# An antibody Fv against an EVE domain-containing protein

The starting design is an antibody Fv modelled against an EVE domain-containing protein from a Candidatus Lokiarchaeota archaeon, where it sits across a long loop and a neighboring helix. Every structure and binding outcome here is computed rather than measured.

Target sequence: MASKDFNYYLFIVQESNWDIVKSGNIIGTDNKDIYDEIKANDKILVYVSGISQIKGLYEVISKYKEDIPIFEGKNRPYRFKLNLIEFFEDRSEFKDLVPKLNFIENKEKWYTHLGGIKGVKALTLRDYTAMIKSLK

Starting design: VH: QVQLVQSGAEVKKPGASVKVSCKAFGYVNLEDPLHWVRQAPGQGLEWVGWIIPKFGITRYAQKFQGRVTMTRDTSISTAYMELSRLRSDDTAVYYCARYVKDENGRRESYWGQGTMVTVSS VL: DIQMTQSPSSVSASVGDRVTIACQASQSISNYLNWYQQRPGKAPQLLIYKASNLKSGVPSRFSGSGSGTDFTLTINSLQPEDFATYYCQQLWRAPPTFGGGTKLEIK

The two are predicted to dock like this:
């Protein structure tokens, strides 16, 4: 049975916005194409850039548009309501996952694949599984 | 269909604190931010901050960081803004406001009547 | 913070006149701009959201236009109830800053 493309996502969140994701179960993007692709039951891993760690695994419940800027930095009007699957407390820094991840082609400059202020990357099943295995 | 009712006017001395309340009547989505906006006499509107009542998550304008605290009690549909270490240039009308979508996706705003806070020696 | 500059700061006009009020953002805000009307002694009220969408119940003599950095509010055929102060507000970046206001006075 073949899996569907783009069922797993990595969201890059500034540390200043982590409380909205963690406590509010809300995440956002300014990328309309990704918003159109993501659907209910898709899985989201949350990378917090100031900490350089994967902090949580979520499942998408629904999506909506909202103009009011609640995130620090650029507004993210394409938003998702989330269900928490697991927090990853006191886990390895992201750089320790890098050797196991195919989407990180430049292992020495791995941070360039996260794009600073960029918000989201689609993950293959292989990379998603590698992250989950390493975080558990 | 939503009404926001604020507490009454306050007169304070410099260095004191003030706590303004905002009670909602009618349906409100507690996941939507409640904004606080002030207006000094003869001046324009200035955003103070917001709170998302369901989660208690707050954001404040930089100039108020460290002096303002926004809280809520969802059991009585009421939000609060407390401003400490008051000075004369904090004299203003303080509004609570919601900016929401109606059932057809159109925008509505609801504003409280305003609370005058006067800071004088 | 994104600075919002309104011009003029005041304007005198007569009933029946056409008035245009400008709002300029210090950086692009796409179309994430609201217009508010404030009558003396009252709280502000939403007129226009996302640059050009009239709030429900707002008369068609009000219109908004613009995107990026330059926005206008136009009032065609002024009525007595339109003499008020008008504010723009950007909703592109936190904090959602207001313009300084434009006071519309009866001539």

HC and LC mark the binder's heavy and light chains, and residues without a prefix belong to the target. Numbering runs sequentially along each chain, with no antibody scheme.

At the helix, HC R59 forms a salt bridge with D19, while HC I57 and HC F55 cover D19, I20, S23 and G24. Along the loop, HC R107 pairs with E66 and D67, and HC Y99, LC L91 and HC W50 meet I68, P69 and I70 respectively. Each mutant is made from, and compared with, the best design so far, called the working design.

## The helix and the loop beside it

If I introduce HC R59S, does predicted binding go down? Yes, it drops sharply. Besides pairing with D19, the arginine hydrogen-bonds to the S16 backbone and lies against I20. Serine probably lacks the reach and charge to replace it, though the mutant cannot be placed reliably on the target.

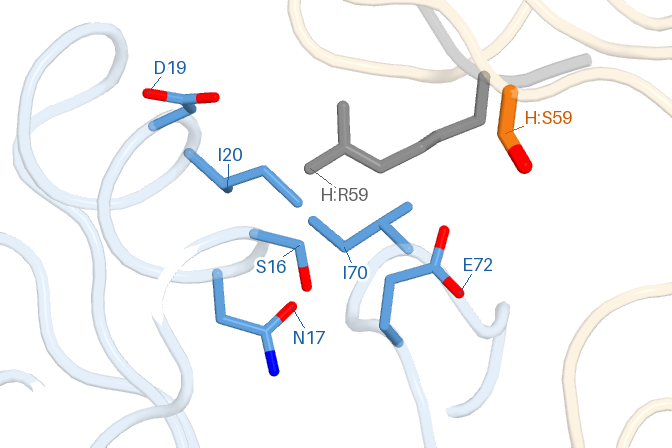
HC R59S near target S16, D19 and I20, with the old side chain gray, the new one orange and target residues blue. The close-ups each come from a single predicted structure, whose polar contacts are dashed; the discussion ignores those that don't recur across predictions.

Does LC W92L sacrifice binding strength? Yes, predicted strength falls. The tryptophan rests against K74, and its backbone hydrogen-bonds to that of N75. Leucine may suit this spot less well, but its modelled position is too uncertain to show why.

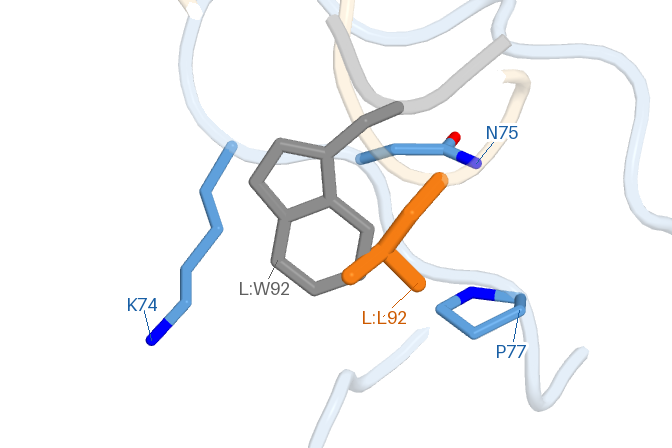
LC W92L beside target K74, N75 and P77.

I need a binder at least as good as the working design. Does HC I57N with LC Y32V clear that bar? No, it is predicted to fall far short. HC I57 lies against D19 and I20, and LC Y32 against D67 and P77. Making the first polar or the second smaller could loosen the fit, but no dependable pose emerges and their effects cannot be separated.

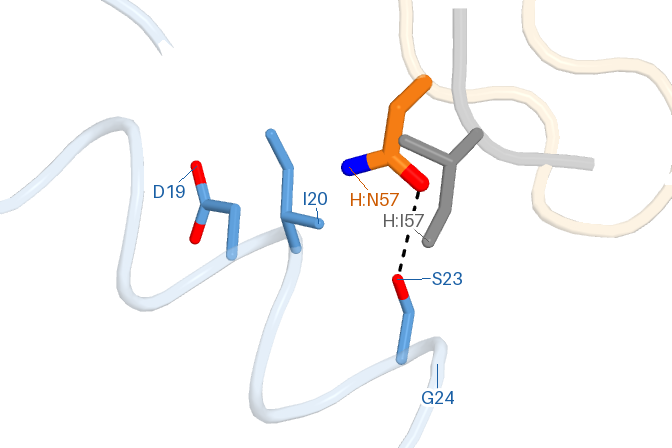
HC I57N near target D19, I20, S23 and G24.

Compared with the working design, does LC R93S with LC A94D improve binding? No, computed binding declines steeply. LC R93 leans on G73 and K74, while LC A94 only grazes P69, F71 and G73. Removing a positive charge and adding a negative one may be unfavorable beside this acidic loop, although the new contacts are uncertain.

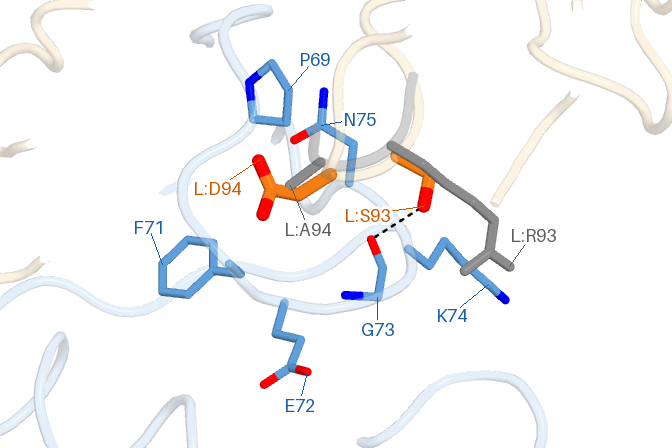
LC R93S and LC A94D beside target P69, E72, G73 and K74.

## Around target I68, P69 and I70

What happens to binding when the binder carries HC H35L? It probably improves, according to the prediction, and the substitution enters the working design. Leucine, like histidine, only brushes I68, so its own contacts do not explain the gain. HC Y99 acquires a hydrogen bond to D67, suggesting an indirect effect.

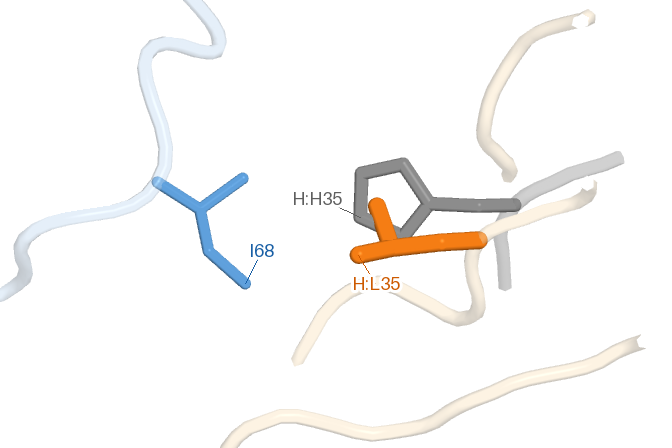
HC H35L near target I68.

Does LC W92S with LC A94L strengthen the hold on the target? Yes, modelled binding strengthens, and both are carried forward. Serine gives up K74 but keeps the backbone hydrogen bond to N75. Leucine reaches further than alanine, settling against P69, I70 and E72. Elsewhere HC I52 meets I70, while D67 loses its hydrogen bond with HC Y99 and its salt bridge with LC K50. Better cover of the nonpolar P69 and I70 is a plausible reason, but neither substitution is tested alone.

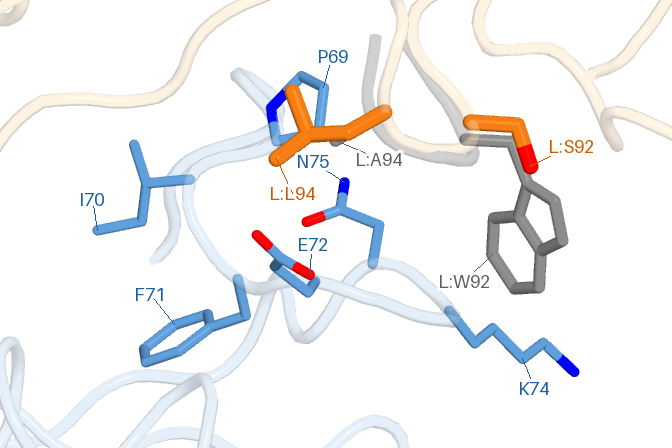
LC W92S and LC A94L near target P69, I70, E72, K74 and N75.

So if I restore the histidine with HC L35H, does binding go down? No, it is predicted to go up, and the working design takes histidine back. The leucine now has no steady target contact, whereas histidine lightly touches I68. HC P33 shifts from I68 to I70, and LC K50 regains its salt bridge with D67. The preference at HC position 35 thus appears to depend on the light-chain substitutions.

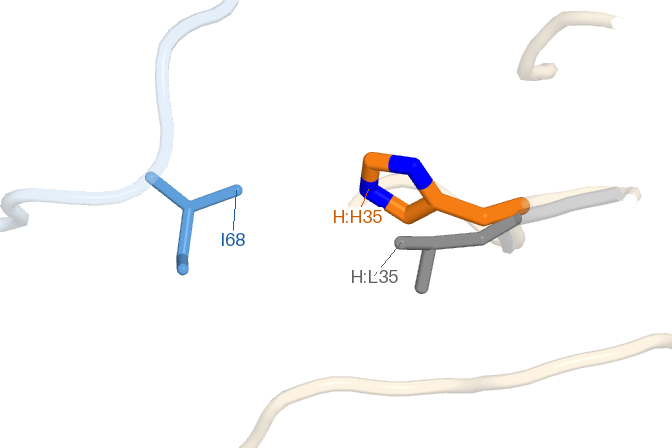
HC L35H near target I68.

## The acidic residues and the end of the helix

Does HC R59Y with HC R107M sacrifice binding strength? Yes, the predicted loss is large. Tyrosine stays against E72 and methionine against I68, but HC position 59 loses its salt bridges to D19 and E72 and its hydrogen bond to S16. HC position 107 loses its bridge to E66, and HC I57 leaves D19. Packing apparently cannot replace charge pairing, though each substitution's share is unknown.

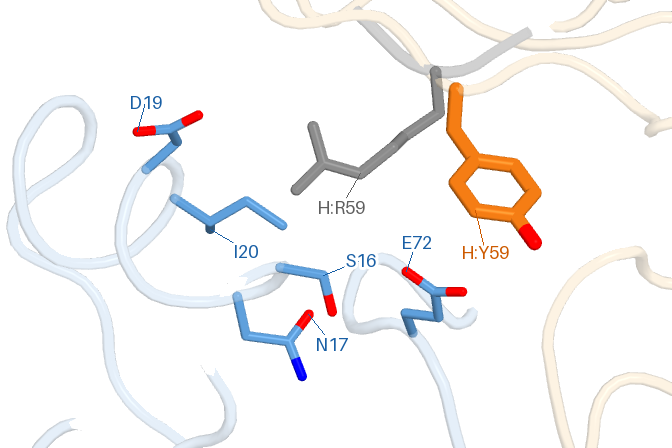
HC R59Y near target S16, D19, I20 and E72.

Is the HC F55V mutant at least as good as the working design? Yes, it roughly matches it in prediction, but without a gain it is not adopted. Phenylalanine covers S23 and G24, and valine only G24, so the S23 contact seems dispensable.

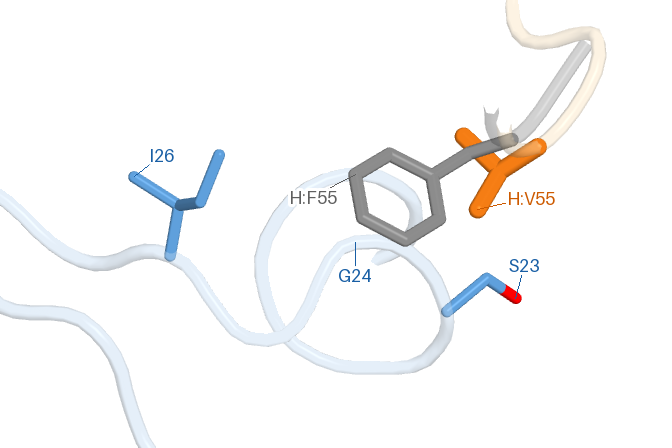
HC F55V beside target S23, G24 and I26.

Does HC F55L improve on the working design? No, predicted binding is on a par, and phenylalanine stays. Leucine likewise keeps G24 and releases S23, suggesting that a nonpolar side chain serves here without an aromatic ring.

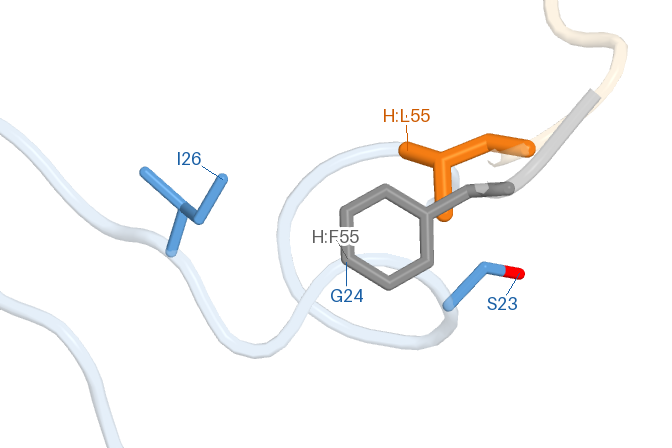
HC F55L beside target S23, G24 and I26.

## Along the target loop from E66 to N75

What happens to binding with LC L94H? It is expected to deteriorate. Histidine keeps leucine's contacts with P69 and I70, adds F71 and E72, hydrogen-bonds to E72 and makes a backbone hydrogen bond with G73. These richer contacts do not explain the decline, though burying a polar ring against nonpolar residues may carry a cost.

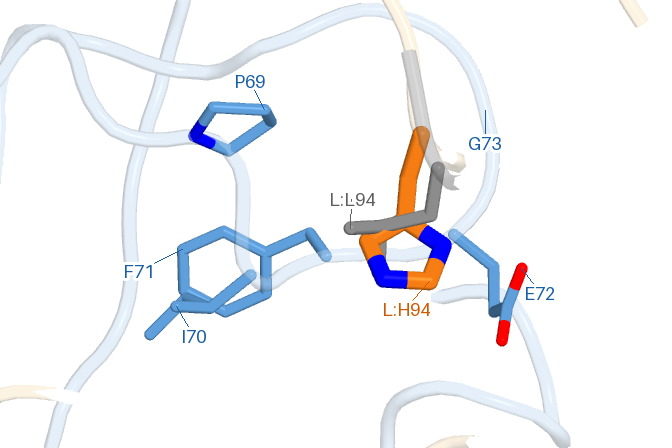
LC L94H beside target P69, I70, F71, E72 and G73.

Does HC R107V strengthen the binder's hold? No, modelled binding gets much weaker. Arginine pairs with E66 and lies along I68, while the short, neutral valine holds neither steadily. Charge, reach or both probably matter.

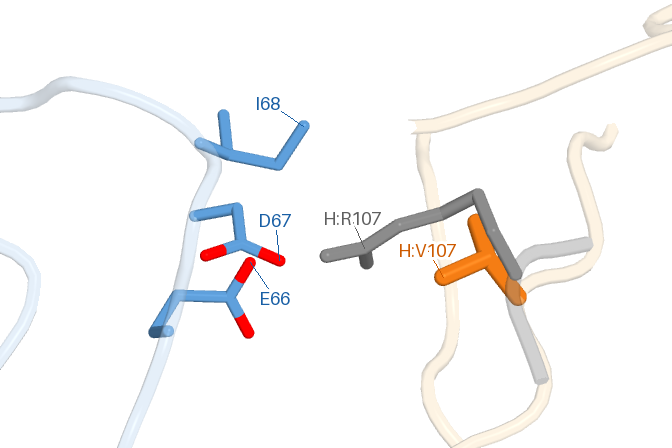
HC R107V near target E66, D67 and I68.

If I introduce LC L91P, does binding go down? Yes, it drops heavily in the prediction. Leucine sits against P69 and makes a backbone hydrogen bond to N75, whereas proline skims P69 and loses that bond. HC K101 also loses its hydrogen bond to the K65 backbone, LC K50 its packing with D67, and LC R93 its contact with G73. Proline's constrained backbone may reshape the binder's loop and disturb the wider interface.

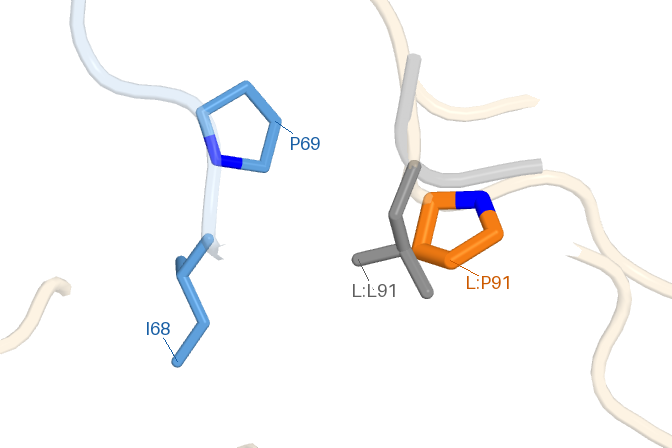
LC L91P beside target I68 and P69.

Does HC Y99K with LC L94Y cost binding strength? Yes, the computed cost is severe. The original residues cover I68, P69 and I70, and the mutant finds no trustworthy pose. A charge beside nonpolar I68, a bulky ring beside P69, or both could be responsible.

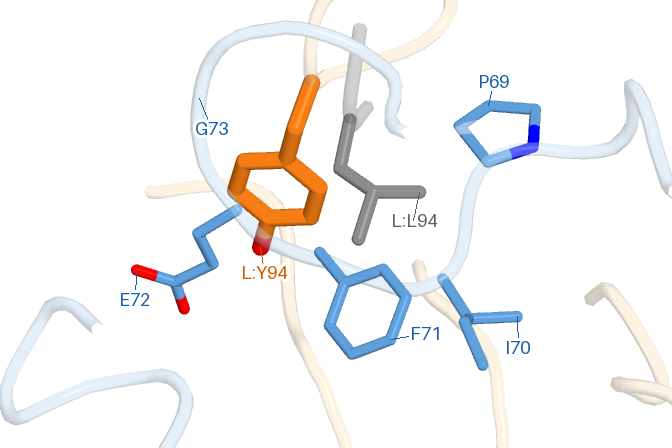
LC L94Y near target P69, I70 and E72.

Does HC R107L clear the bar set by the working design? No, predicted binding falls far below it. Leucine loses the E66 salt bridge and scarcely reaches I68. Being longer than valine is no remedy, which supports the need for a long, positive side chain.

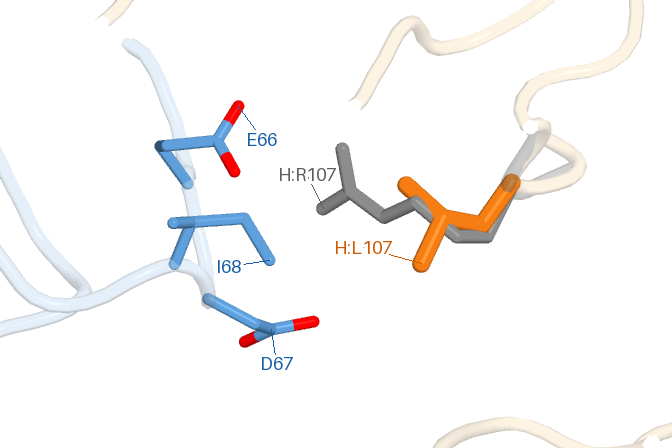
HC R107L near target E66, D67 and I68.

Next to the working design, does HC P33A bind better? No, computed binding is about level, and proline is kept. Proline rests on I70, which alanine hardly touches, so this contact appears to contribute little.

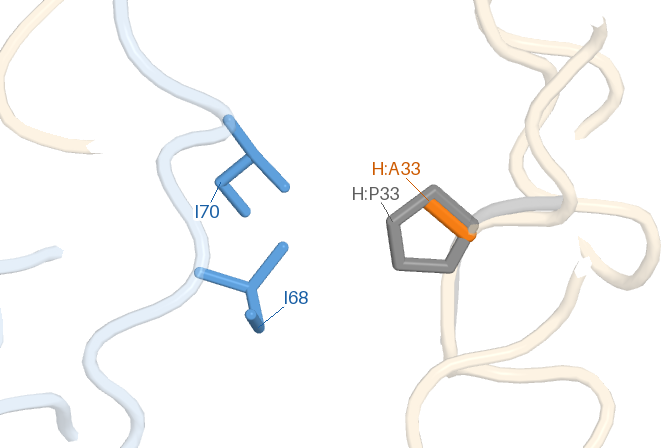
HC P33A near target I68 and I70.

What happens when the binder carries LC L94F? Predicted binding worsens. Phenylalanine trades P69 and I70 for contact with E72 and a backbone hydrogen bond with G73, while LC L91 gains contact with I68. Together with the histidine and tyrosine mutants, this suggests that a branched aliphatic side chain fits here better than a ring.

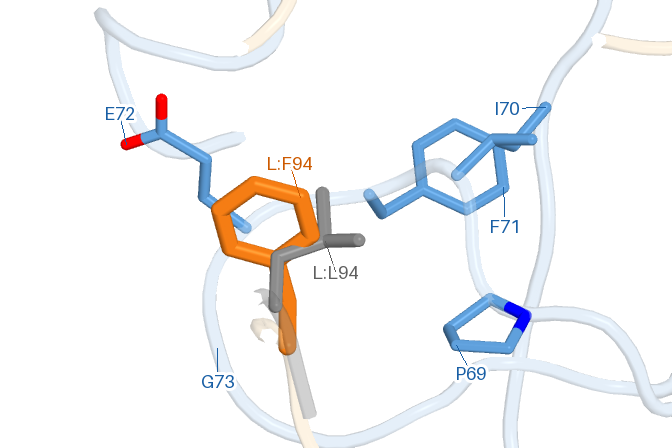
LC L94F beside target P69, I70, E72 and G73.

## The whole interface

The best design overall carries LC W92S and LC A94L, with the original HC H35 restored. It is predicted to bind far better than the start, and its interface is modelled with confidence.

Final design: VH: QVQLVQSGAEVKKPGASVKVSCKAFGYVNLEDPLHWVRQAPGQGLEWVGWIIPKFGITRYAQKFQGRVTMTRDTSISTAYMELSRLRSDDTAVYYCARYVKDENGRRESYWGQGTMVTVSS VL: DIQMTQSPSSVSASVGDRVTIACQASQSISNYLNWYQQRPGKAPQLLIYKASNLKSGVPSRFSGSGSGTDFTLTINSLQPEDFATYYCQQLSRLPPTFGGGTKLEIK

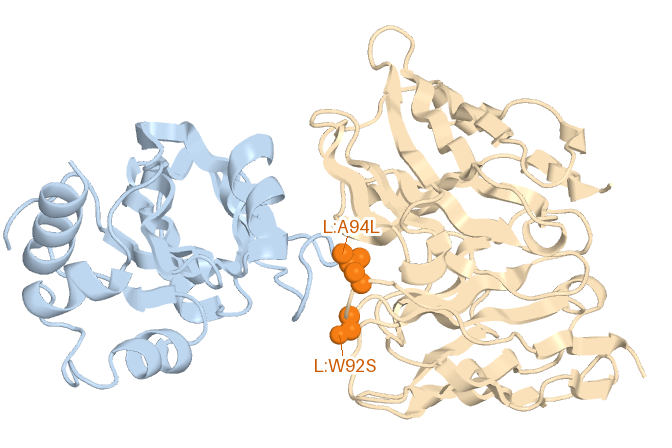
The final complex, with the target pale blue, the binder pale orange and side chains that differ from the start as orange spheres.

The predictions favor long, positive side chains facing the target's acidic residues, above all HC R59 at D19 and E72, and HC R107 at E66. They also favor nonpolar cover over I68, P69 and I70, with leucine at LC positions 91 and 94. HC Y99, HC I57, LC Y32 and LC R93 look worth keeping, though each is changed only alongside another substitution.

There is room for smaller nonpolar residues at HC positions 33 and 55, and serine works at LC position 92 when paired with LC L94. HC position 35 is best judged in the context of the light chain. The predictions argue against neutral replacements for either key arginine, proline at LC position 91, leucine at LC position 92, and rings or possibly a negative charge at LC position 94, even where a substitution adds contacts.